A binding site built mostly from β-strands poses a mixed chemical problem. Its nonpolar side chains offer surface to cover, but they lie among polar and charged groups that give up water at a cost unless a partner replaces it. The site studied here, on the bacterial large ribosomal subunit protein bL21, was of this kind, and the binder was a 115-residue nanobody. Every structure described was a prediction, and every binding outcome was inferred from those models without measurement.

Target sequence: MYAIIKTGGKQYRVAEGDVITIEKLEAAAEESVTFDEVLTVVNDGDVKVGAPLVDGAKVTGKVLEHGKAKKILVFKYKAKSNYRRRQGHRQPFTKVRIESIQA

Starting nanobody sequence: QVQLQESGGGLVQPGGSLRLSCAASGSISSFLGTGWYRQPPGKQREWVATILDDGKIGYADSVKGRFAISRDNAKNTVYLQMNDLKPEDTAVYYCNAISEEPTSWGQGTQVTVSS

Here is the predicted structure of the unmutated complex.
């Protein structure tokens, strides 16, 4: 069973127990978070896709840590020509463990 | 940035068939999935079918057994084969990708099923 969620403007394929690195959240380490934007739920041979969101789907996770990545300018390079030249800063992130997917 | 373009719509009689194409300007293997949606006249856009990067396929109940989604990675194209078409299938059909970066909705392709 897995889901596709949207958070921080990006989409992630997640299963229970996964640790994902996403755009920084405000929640503190050890806090639970709910991902409200569930785009797809796949349960074995059953695929549900929302228009835009899957009704009744809920993904919860636990914040493990916050940090700043070592320079991730390479993937920003392709889409934001001015951004890559003006931004030498490390990208803030949050690591989250996926605790449950309820469909 | 990868762009998606719909084609293959037209006017068809009930019971007829059409094949829609969703052509990408880049590699579709980088998407998490590709889906077809439709907007019937005066109604909200609704999901029709999706093919995911692992090959899993989902259909809306209203089209199961009549529509078939497929993917050709070499041509960067996703297809929707529509069989046994009914007047209620009349809509503008759109494709959209599930990807790390969101994609925009295109212009769509009109399908009209009328006797």
């Amino acid at each position: 069973m897995y889901a596709i969620i949207k958070t921080g403007g990006k989409q992630y394929r997640v299963a229970e127990g996964d640790v994902i690195t996403i755009e920084k959240l405000e929640a503190a380490a050890e806090e639970s978070v709910t991902f409200d934007e569930v785009l797809t739920v796949v349960n074995d041979g059953d695929v549900k896709v929302g228009a835009p969101l899957v009704d009744g789907a809920k993904v919860t996770g636990k914040v493990l840590e916050h940090g700043k990545a070592k320079k991730i300018l390479v993937f920003k390079y392709k889409a934001k020509s001015n951004y890559r030249r003006r931004q030498g800063h490390r990208q803030p992130f949050t690591k989250v463990r996926i605790e449950s997917i309820q469909a | 940035q990868v762009q998606l373009q719909e084609s293959g719509g037209g006017l068809v009689q009930p019971g007829g068939s059409l094949r829609l194409s969703c052509a990408a300007s880049g590699s579709i293997s980088s998407f998490l999935g590709t889906g077809w949606y439709r907007q019937p006249p005066g109604k909200q856009r609704e999901w029709v079918a999706t093919i995911l990067d692992d090959g899993k396929i989902g259909y809306a109940d209203s089209v199961k057994g009549r529509f078939a989604i497929s993917r050709d990675n070499a041509k960067n194209t996703v297809y929707l084969q529509m069989n046994d078409l009914k007047p209620e299938d009349t809509a503008v059909y759109y494709c959209n990708a599930i990807s790390e970066e969101p994609t925009s909705w295109g212009q769509g392709t009109q399908v009209t099923v009328s006797s």

Numbering ran sequentially along each chain, without an antibody scheme. In the starting model, the nanobody's L32 (CDR1) and I98 (CDR3) lay against target I4, while its W47 (framework) and T50 (CDR2) covered target V49. Also in CDR2, L52 met target Y2 and V47, K56 met target V42, D53 formed a salt bridge with target R13, and D54 hydrogen-bonded to target Y2. S99 in CDR3 made a backbone hydrogen bond with target Q11. This design served as the initial running best, and all substitutions were made in the nanobody.

The first candidate, T50S+L52K+S99I, altered the residues touching target V49, target Y2 and V47, and target Q11, respectively. Predicted affinity fell sharply, and no reliable binding geometry emerged. Placing a charged lysine in a largely nonpolar patch was a plausible cause, although the three effects could not be separated.

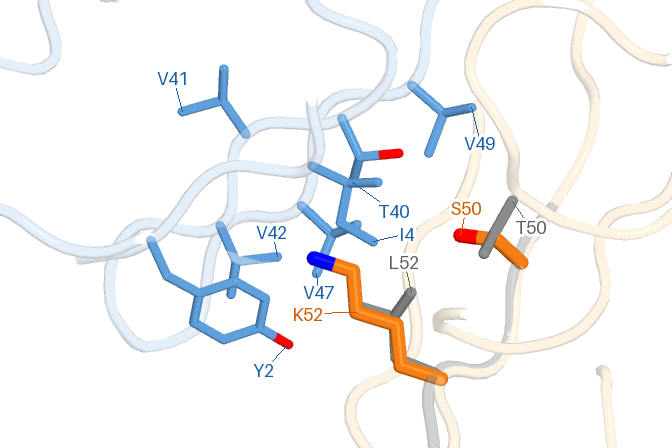
L52K and T50S, superimposed on the earlier design's pose near target Y2, V47 and V49, with old side chains in gray, new ones in orange and target residues in blue. Dashes in these pictures mark polar contacts in a single prediction; the text goes by what most predictions agree on, which may be fewer bonds.

In L32Q+E100D+P102V, the leucine had rested on target I4, the CDR3 glutamate had skimmed target G9, K10 and Q11, and the proline had grazed target G9. The calculation disfavored this combination and could not place it with confidence. A polar glutamine may have covered the target isoleucine poorly, but either CDR3 substitution could also have contributed.

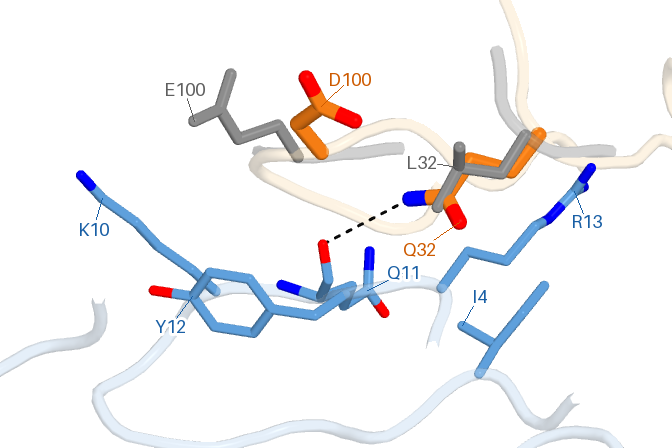
L32Q and E100D beside target I4, K10, Q11 and Y12.

L52A shortened only the leucine lying against target Y2 and V47. This candidate was predicted to bind much more weakly, and its position on the target was uncertain. Alanine adds no charge and little bulk, so the result suggested that the nonpolar surface supplied by leucine was itself needed.

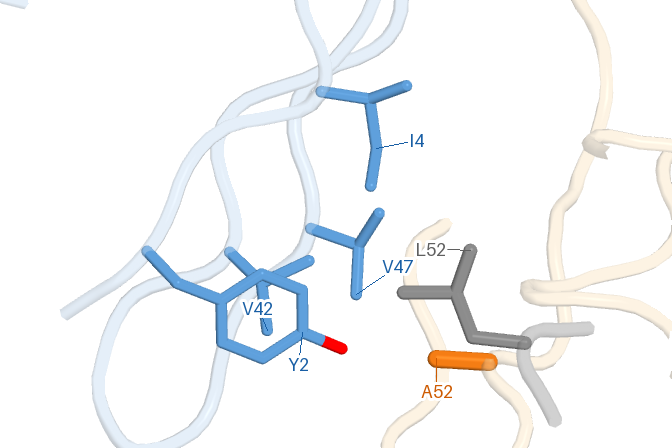
L52A among target Y2, I4, V42 and V47.

T50V+D54K+S99H changed the threonine on target V49, the aspartate bonded to target Y2 and the serine bonded to target Q11. Computed binding went down, leaving no dependable model of the contacts. Reversing the charge at position 54, near target R13, may have been repulsive, though it was not tested alone.

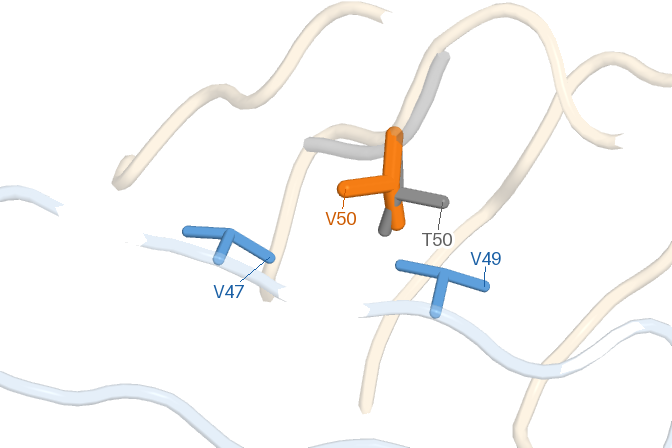
T50V next to target V47 and V49.

I98Y replaced the CDR3 isoleucine that leaned on target I4. Predicted affinity rose, and the candidate became the running best. The tyrosine kept the contact with target I4, extended to target Q11 and L39, and hydrogen-bonded to target T40, while the nanobody's L32 gained contact with target Y12. A broad ring with a polar tip appeared to suit this partly nonpolar, partly polar surface.

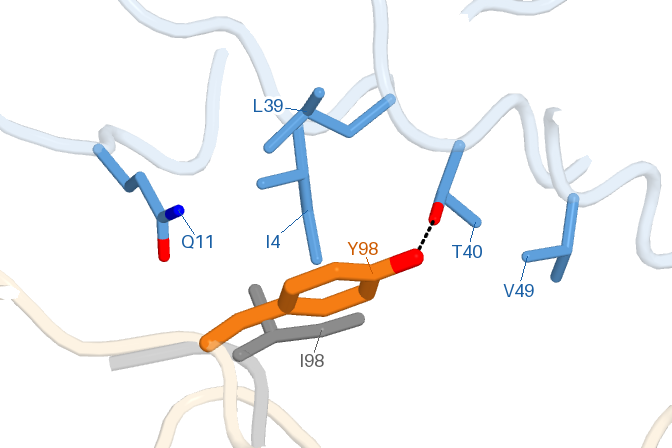
I98Y with target I4, Q11, L39 and T40.

D54E+I57P+S99N came next. In the running best, D54 touched and hydrogen-bonded to target Y2 and also formed a salt bridge with target R13; I57 only brushed target V47, and S99 retained its bond to target Q11. The set was strongly disfavored by the calculation, which produced no trustworthy complex. A longer acid might have misplaced the carboxylate, or proline might have distorted CDR2, but neither could be distinguished from an effect of the asparagine.

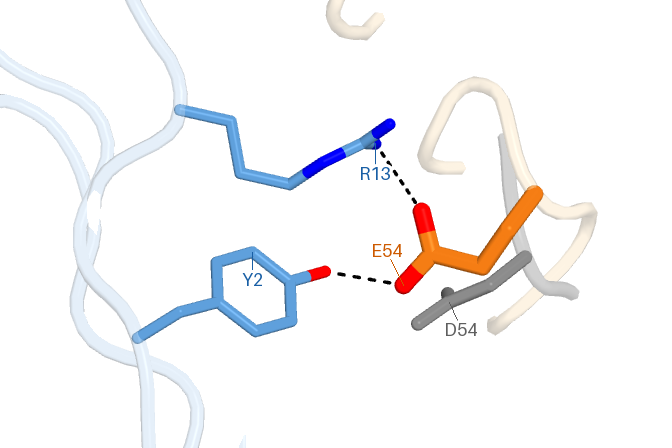
D54E near target Y2 and R13.

L52R put arginine in place of the leucine contacting target Y2 and V47. It was expected to reduce affinity greatly, and the nanobody found no well-defined placement. Together with the alanine result, this implied that side-chain length could not stand in for nonpolar character, probably because a guanidinium group is costly to bury against valine.

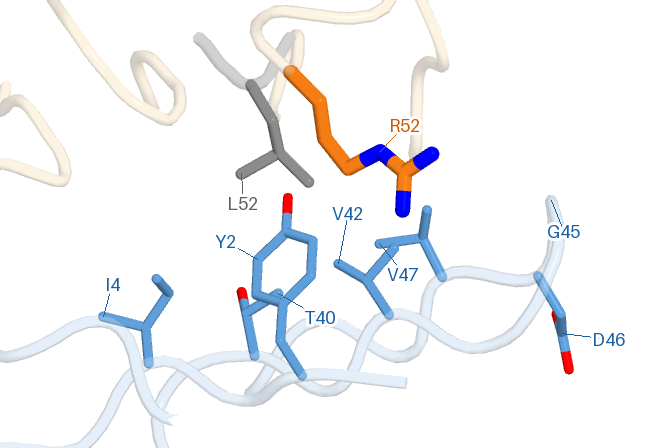
L52R surrounded by target Y2, I4, V42 and V47.

G33L+E100G+P102S involved residues that had contributed little direct contact. G33 in CDR1 had no consistent partner, E100 lightly touched the target from G9 to Y12, and P102 just reached target G9. The candidate was predicted to bind more tightly, and all three substitutions passed into the running best. L33 now covered target I4 and T40. G100 hydrogen-bonded to target Q11, including a pairing of the two main chains, and S102 made a backbone hydrogen bond with the same residue. The nanobody's T103 also bonded to target Q11 and its E101 met target K10, although Y98 lost its hydrogen bond to target T40. Added nonpolar coverage and a CDR3 freer to align with the target strand were both reasonable explanations, and neither was isolated.

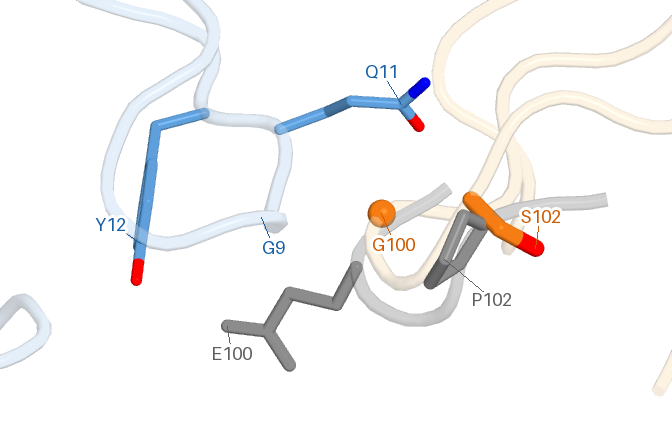
E100G and P102S alongside target G9, Q11 and Y12.

Y98T exchanged the ring spanning target I4, Q11 and L39 for a small polar side chain. Computed binding went down steeply. Threonine touched only target Q11; in addition, L33 lost target T40, and S99 and G100 each lost a backbone hydrogen bond to target Q11. The spread of these losses suggested that a larger, more hydrophobic residue at position 98 helped seat its neighbours.

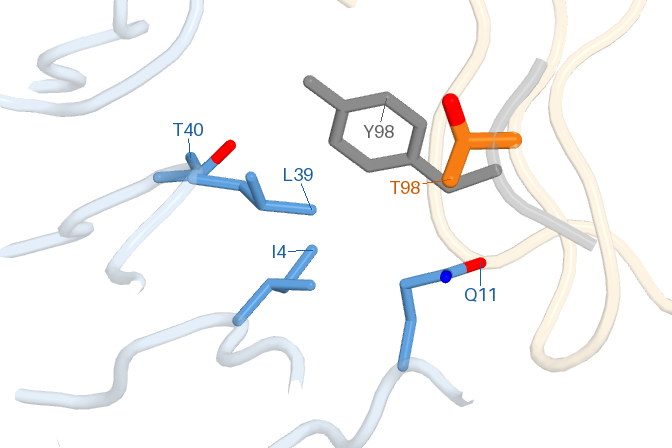
Y98T facing target I4, Q11, L39 and T40.

D53Q neutralized the CDR2 aspartate that formed a salt bridge with target R13. The substitution was expected to enhance affinity and was carried forward into the running best. The glutamine made no persistent contact with the target, so the contacts did not explain the gain. One possibility was that the adjacent D54 already satisfied the target arginine, making a second carboxylate more costly to desolvate than it was worth.

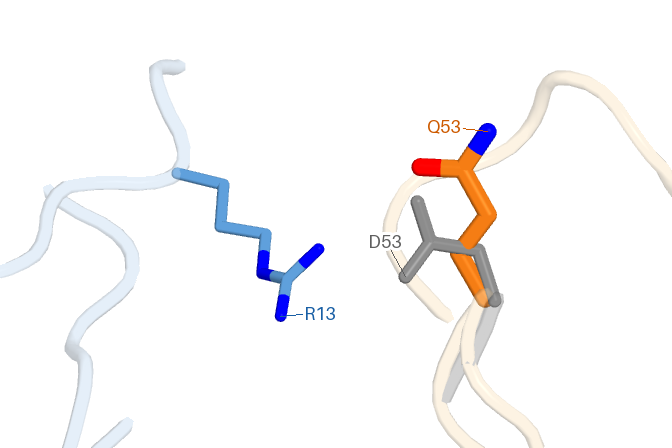
D53Q in the vicinity of target R13.

Y98I restored the original isoleucine where tyrosine had been touching target I4, Q11 and L39. Predicted affinity stayed about level, and the running best kept its tyrosine. Isoleucine contacted only target Q11, L52 lost target Y2, and a backbone hydrogen bond to target Q11 disappeared at S99 while one appeared at E101. The earlier advantage of tyrosine thus seemed to depend on context, perhaps because L33 now also covered target I4. Since threonine had likewise touched only target Q11, the greater hydrophobic bulk of isoleucine may have separated the two outcomes.

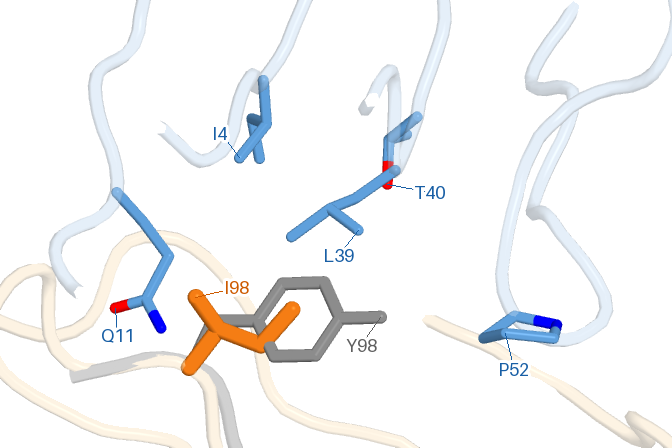
Y98I with target I4, Q11, L39 and T40 nearby.

L52K+G58N+S102E altered the leucine that by then reached target Y2, V42 and V47, a CDR2 glycine at the edge of target V47, and the serine bonded to target Q11. A large fall in predicted affinity followed, with no credible binding arrangement. This agreed with the other replacements of L52, although the accompanying substitutions may have added to the loss.

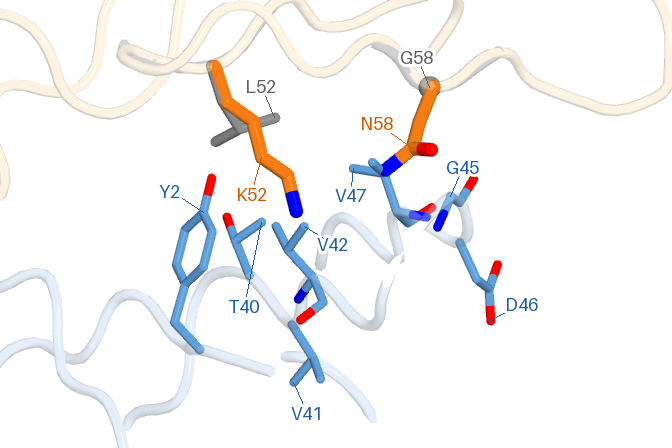
L52K and G58N, overlaid on the earlier design's pose, near target Y2, V42 and V47.

S102N changed only the serine that made a backbone hydrogen bond with target Q11. Computed binding was essentially unchanged, and serine was retained. Asparagine preserved the bond, while E101 lost its contact with target K10. An interaction involving the main chain could plausibly accommodate either of these small polar residues.

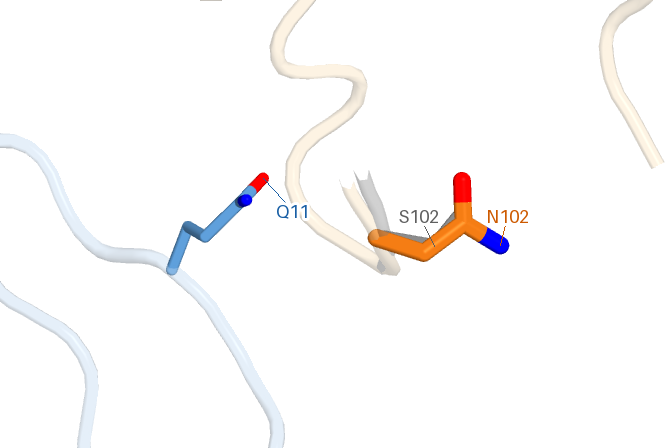
S102N beside target Q11.

G100P placed a rigid residue where glycine had hydrogen-bonded to target Q11. The calculation disfavored it. The main-chain pairing survived, but the additional backbone bond did not; L32 also lost target Y12, and Y98 lost target I4 and Q11. Proline lacks an amide hydrogen and restricts backbone angles, either of which could have shifted the loop.

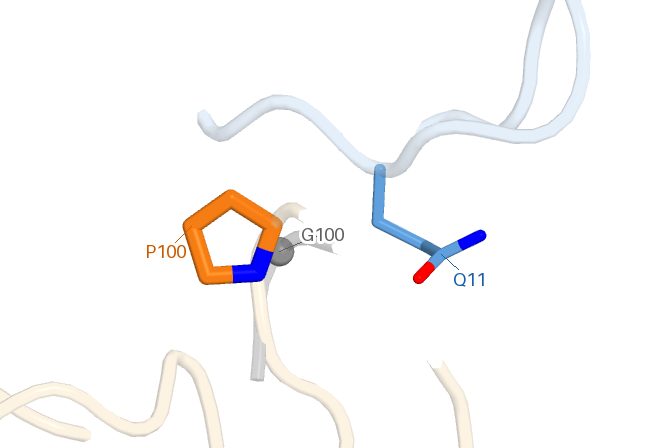
G100P against target Q11.

Y98D+G100L+T103S replaced the tyrosine over target I4, Q11 and L39, together with the glycine and threonine that both bonded to target Q11. The candidate was predicted to bind far more weakly, and its contacts could not be assigned reliably. A carboxylate near the target's isoleucine and leucine was a likely liability, as was bulk at position 100, but their shares remained unknown.

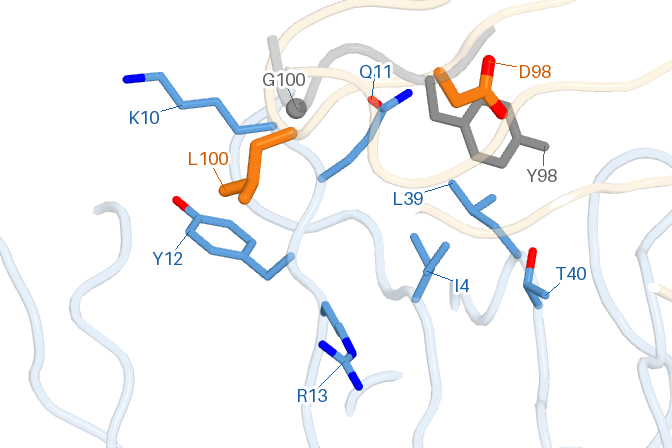
Y98D and G100L, placed on the earlier design's pose, with target I4, Q11, Y12 and L39.

L32F enlarged the CDR1 leucine that lay against target I4, Q11 and Y12. Predicted affinity fell markedly, and the modelled complex became uncertain. Because phenylalanine is also nonpolar, shape was the more likely difficulty: a rigid ring may not have fitted the space that leucine occupied.

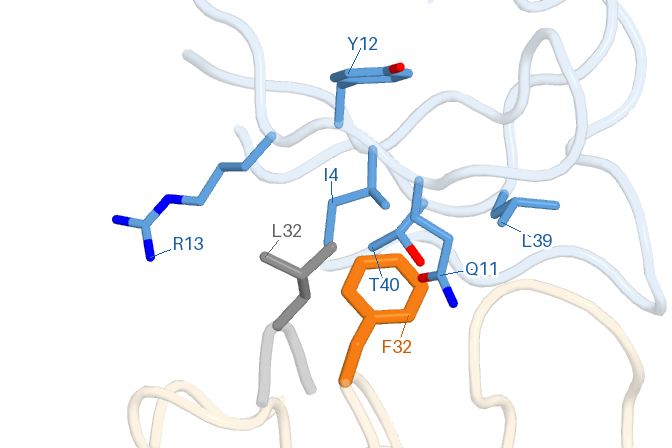
L32F amid target I4, Q11 and Y12.

K56R+Y98W+S99N changed the lysine resting on target V42 and D44, the tyrosine on target I4, Q11 and L39, and the serine bonded to target Q11. The combination was expected to reduce affinity severely and yielded no convincing pose. Tryptophan may have exceeded the available room, although neither it nor the other two substitutions were examined separately.

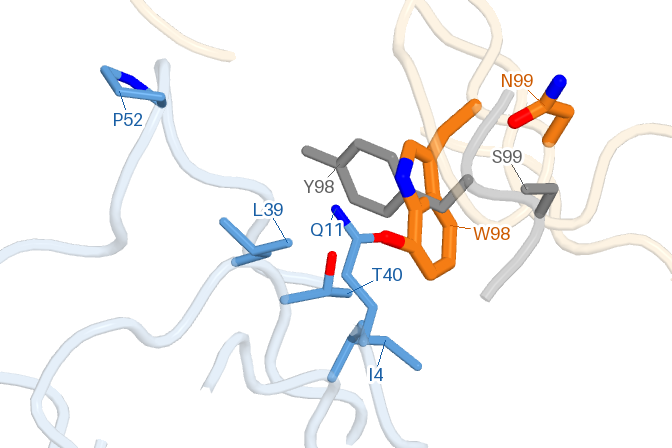
Y98W and S99N near target I4, Q11, L39 and T40.

The best design overall was therefore G33L+D53Q+I98Y+E100G+P102S. It was predicted to bind much more tightly than the starting nanobody, through a confidently modelled interface in which E101 also formed a salt bridge with target K10.

Final nanobody sequence: QVQLQESGGGLVQPGGSLRLSCAASGSISSFLLTGWYRQPPGKQREWVATILQDGKIGYADSVKGRFAISRDNAKNTVYLQMNDLKPEDTAVYYCNAYSGESTSWGQGTQVTVSS

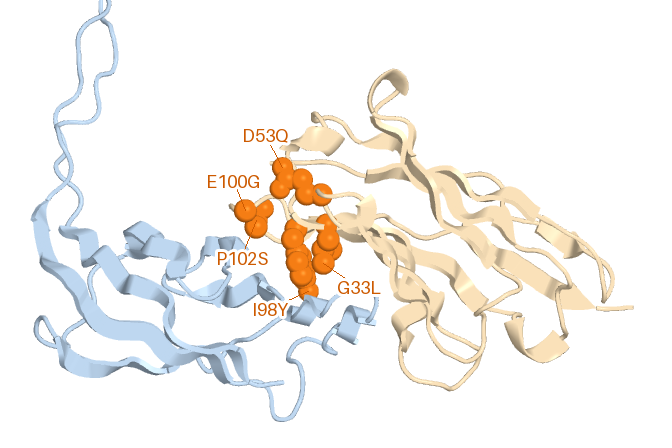
The whole final complex, with the target in pale blue, the nanobody in pale orange and side chains differing from the start as orange spheres.

Taken together, the predictions favored well-fitted nonpolar coverage of this target, flanked by hydrogen bonds. The clearest requirements were leucine at nanobody position 52, over target Y2, V42 and V47, and leucine at position 32, over target I4, Q11 and Y12. Shrinking or charging the former, or making the latter aromatic, brought large computed losses. Position 98 called for substantial hydrophobic surface, with tyrosine preferred initially, isoleucine comparable once L33 and the revised CDR3 were present, and threonine strongly disfavored.

Target Q11 was the main polar anchor, engaged by nanobody S99, G100, S102 and T103, largely through backbone hydrogen bonds. Here the predictions favored glycine over proline at position 100 and accepted serine or asparagine at 102. The nanobody's D54 and E101 paired with target R13 and K10, yet neutral glutamine was preferred to aspartate at 53, so a modelled salt bridge was not sufficient reason to keep a charge. Its W47 and T50 on target V49, and K56 on target V42 and D44, completed the interface, but like D54 and S99 they were never varied alone, and their individual requirements remained open.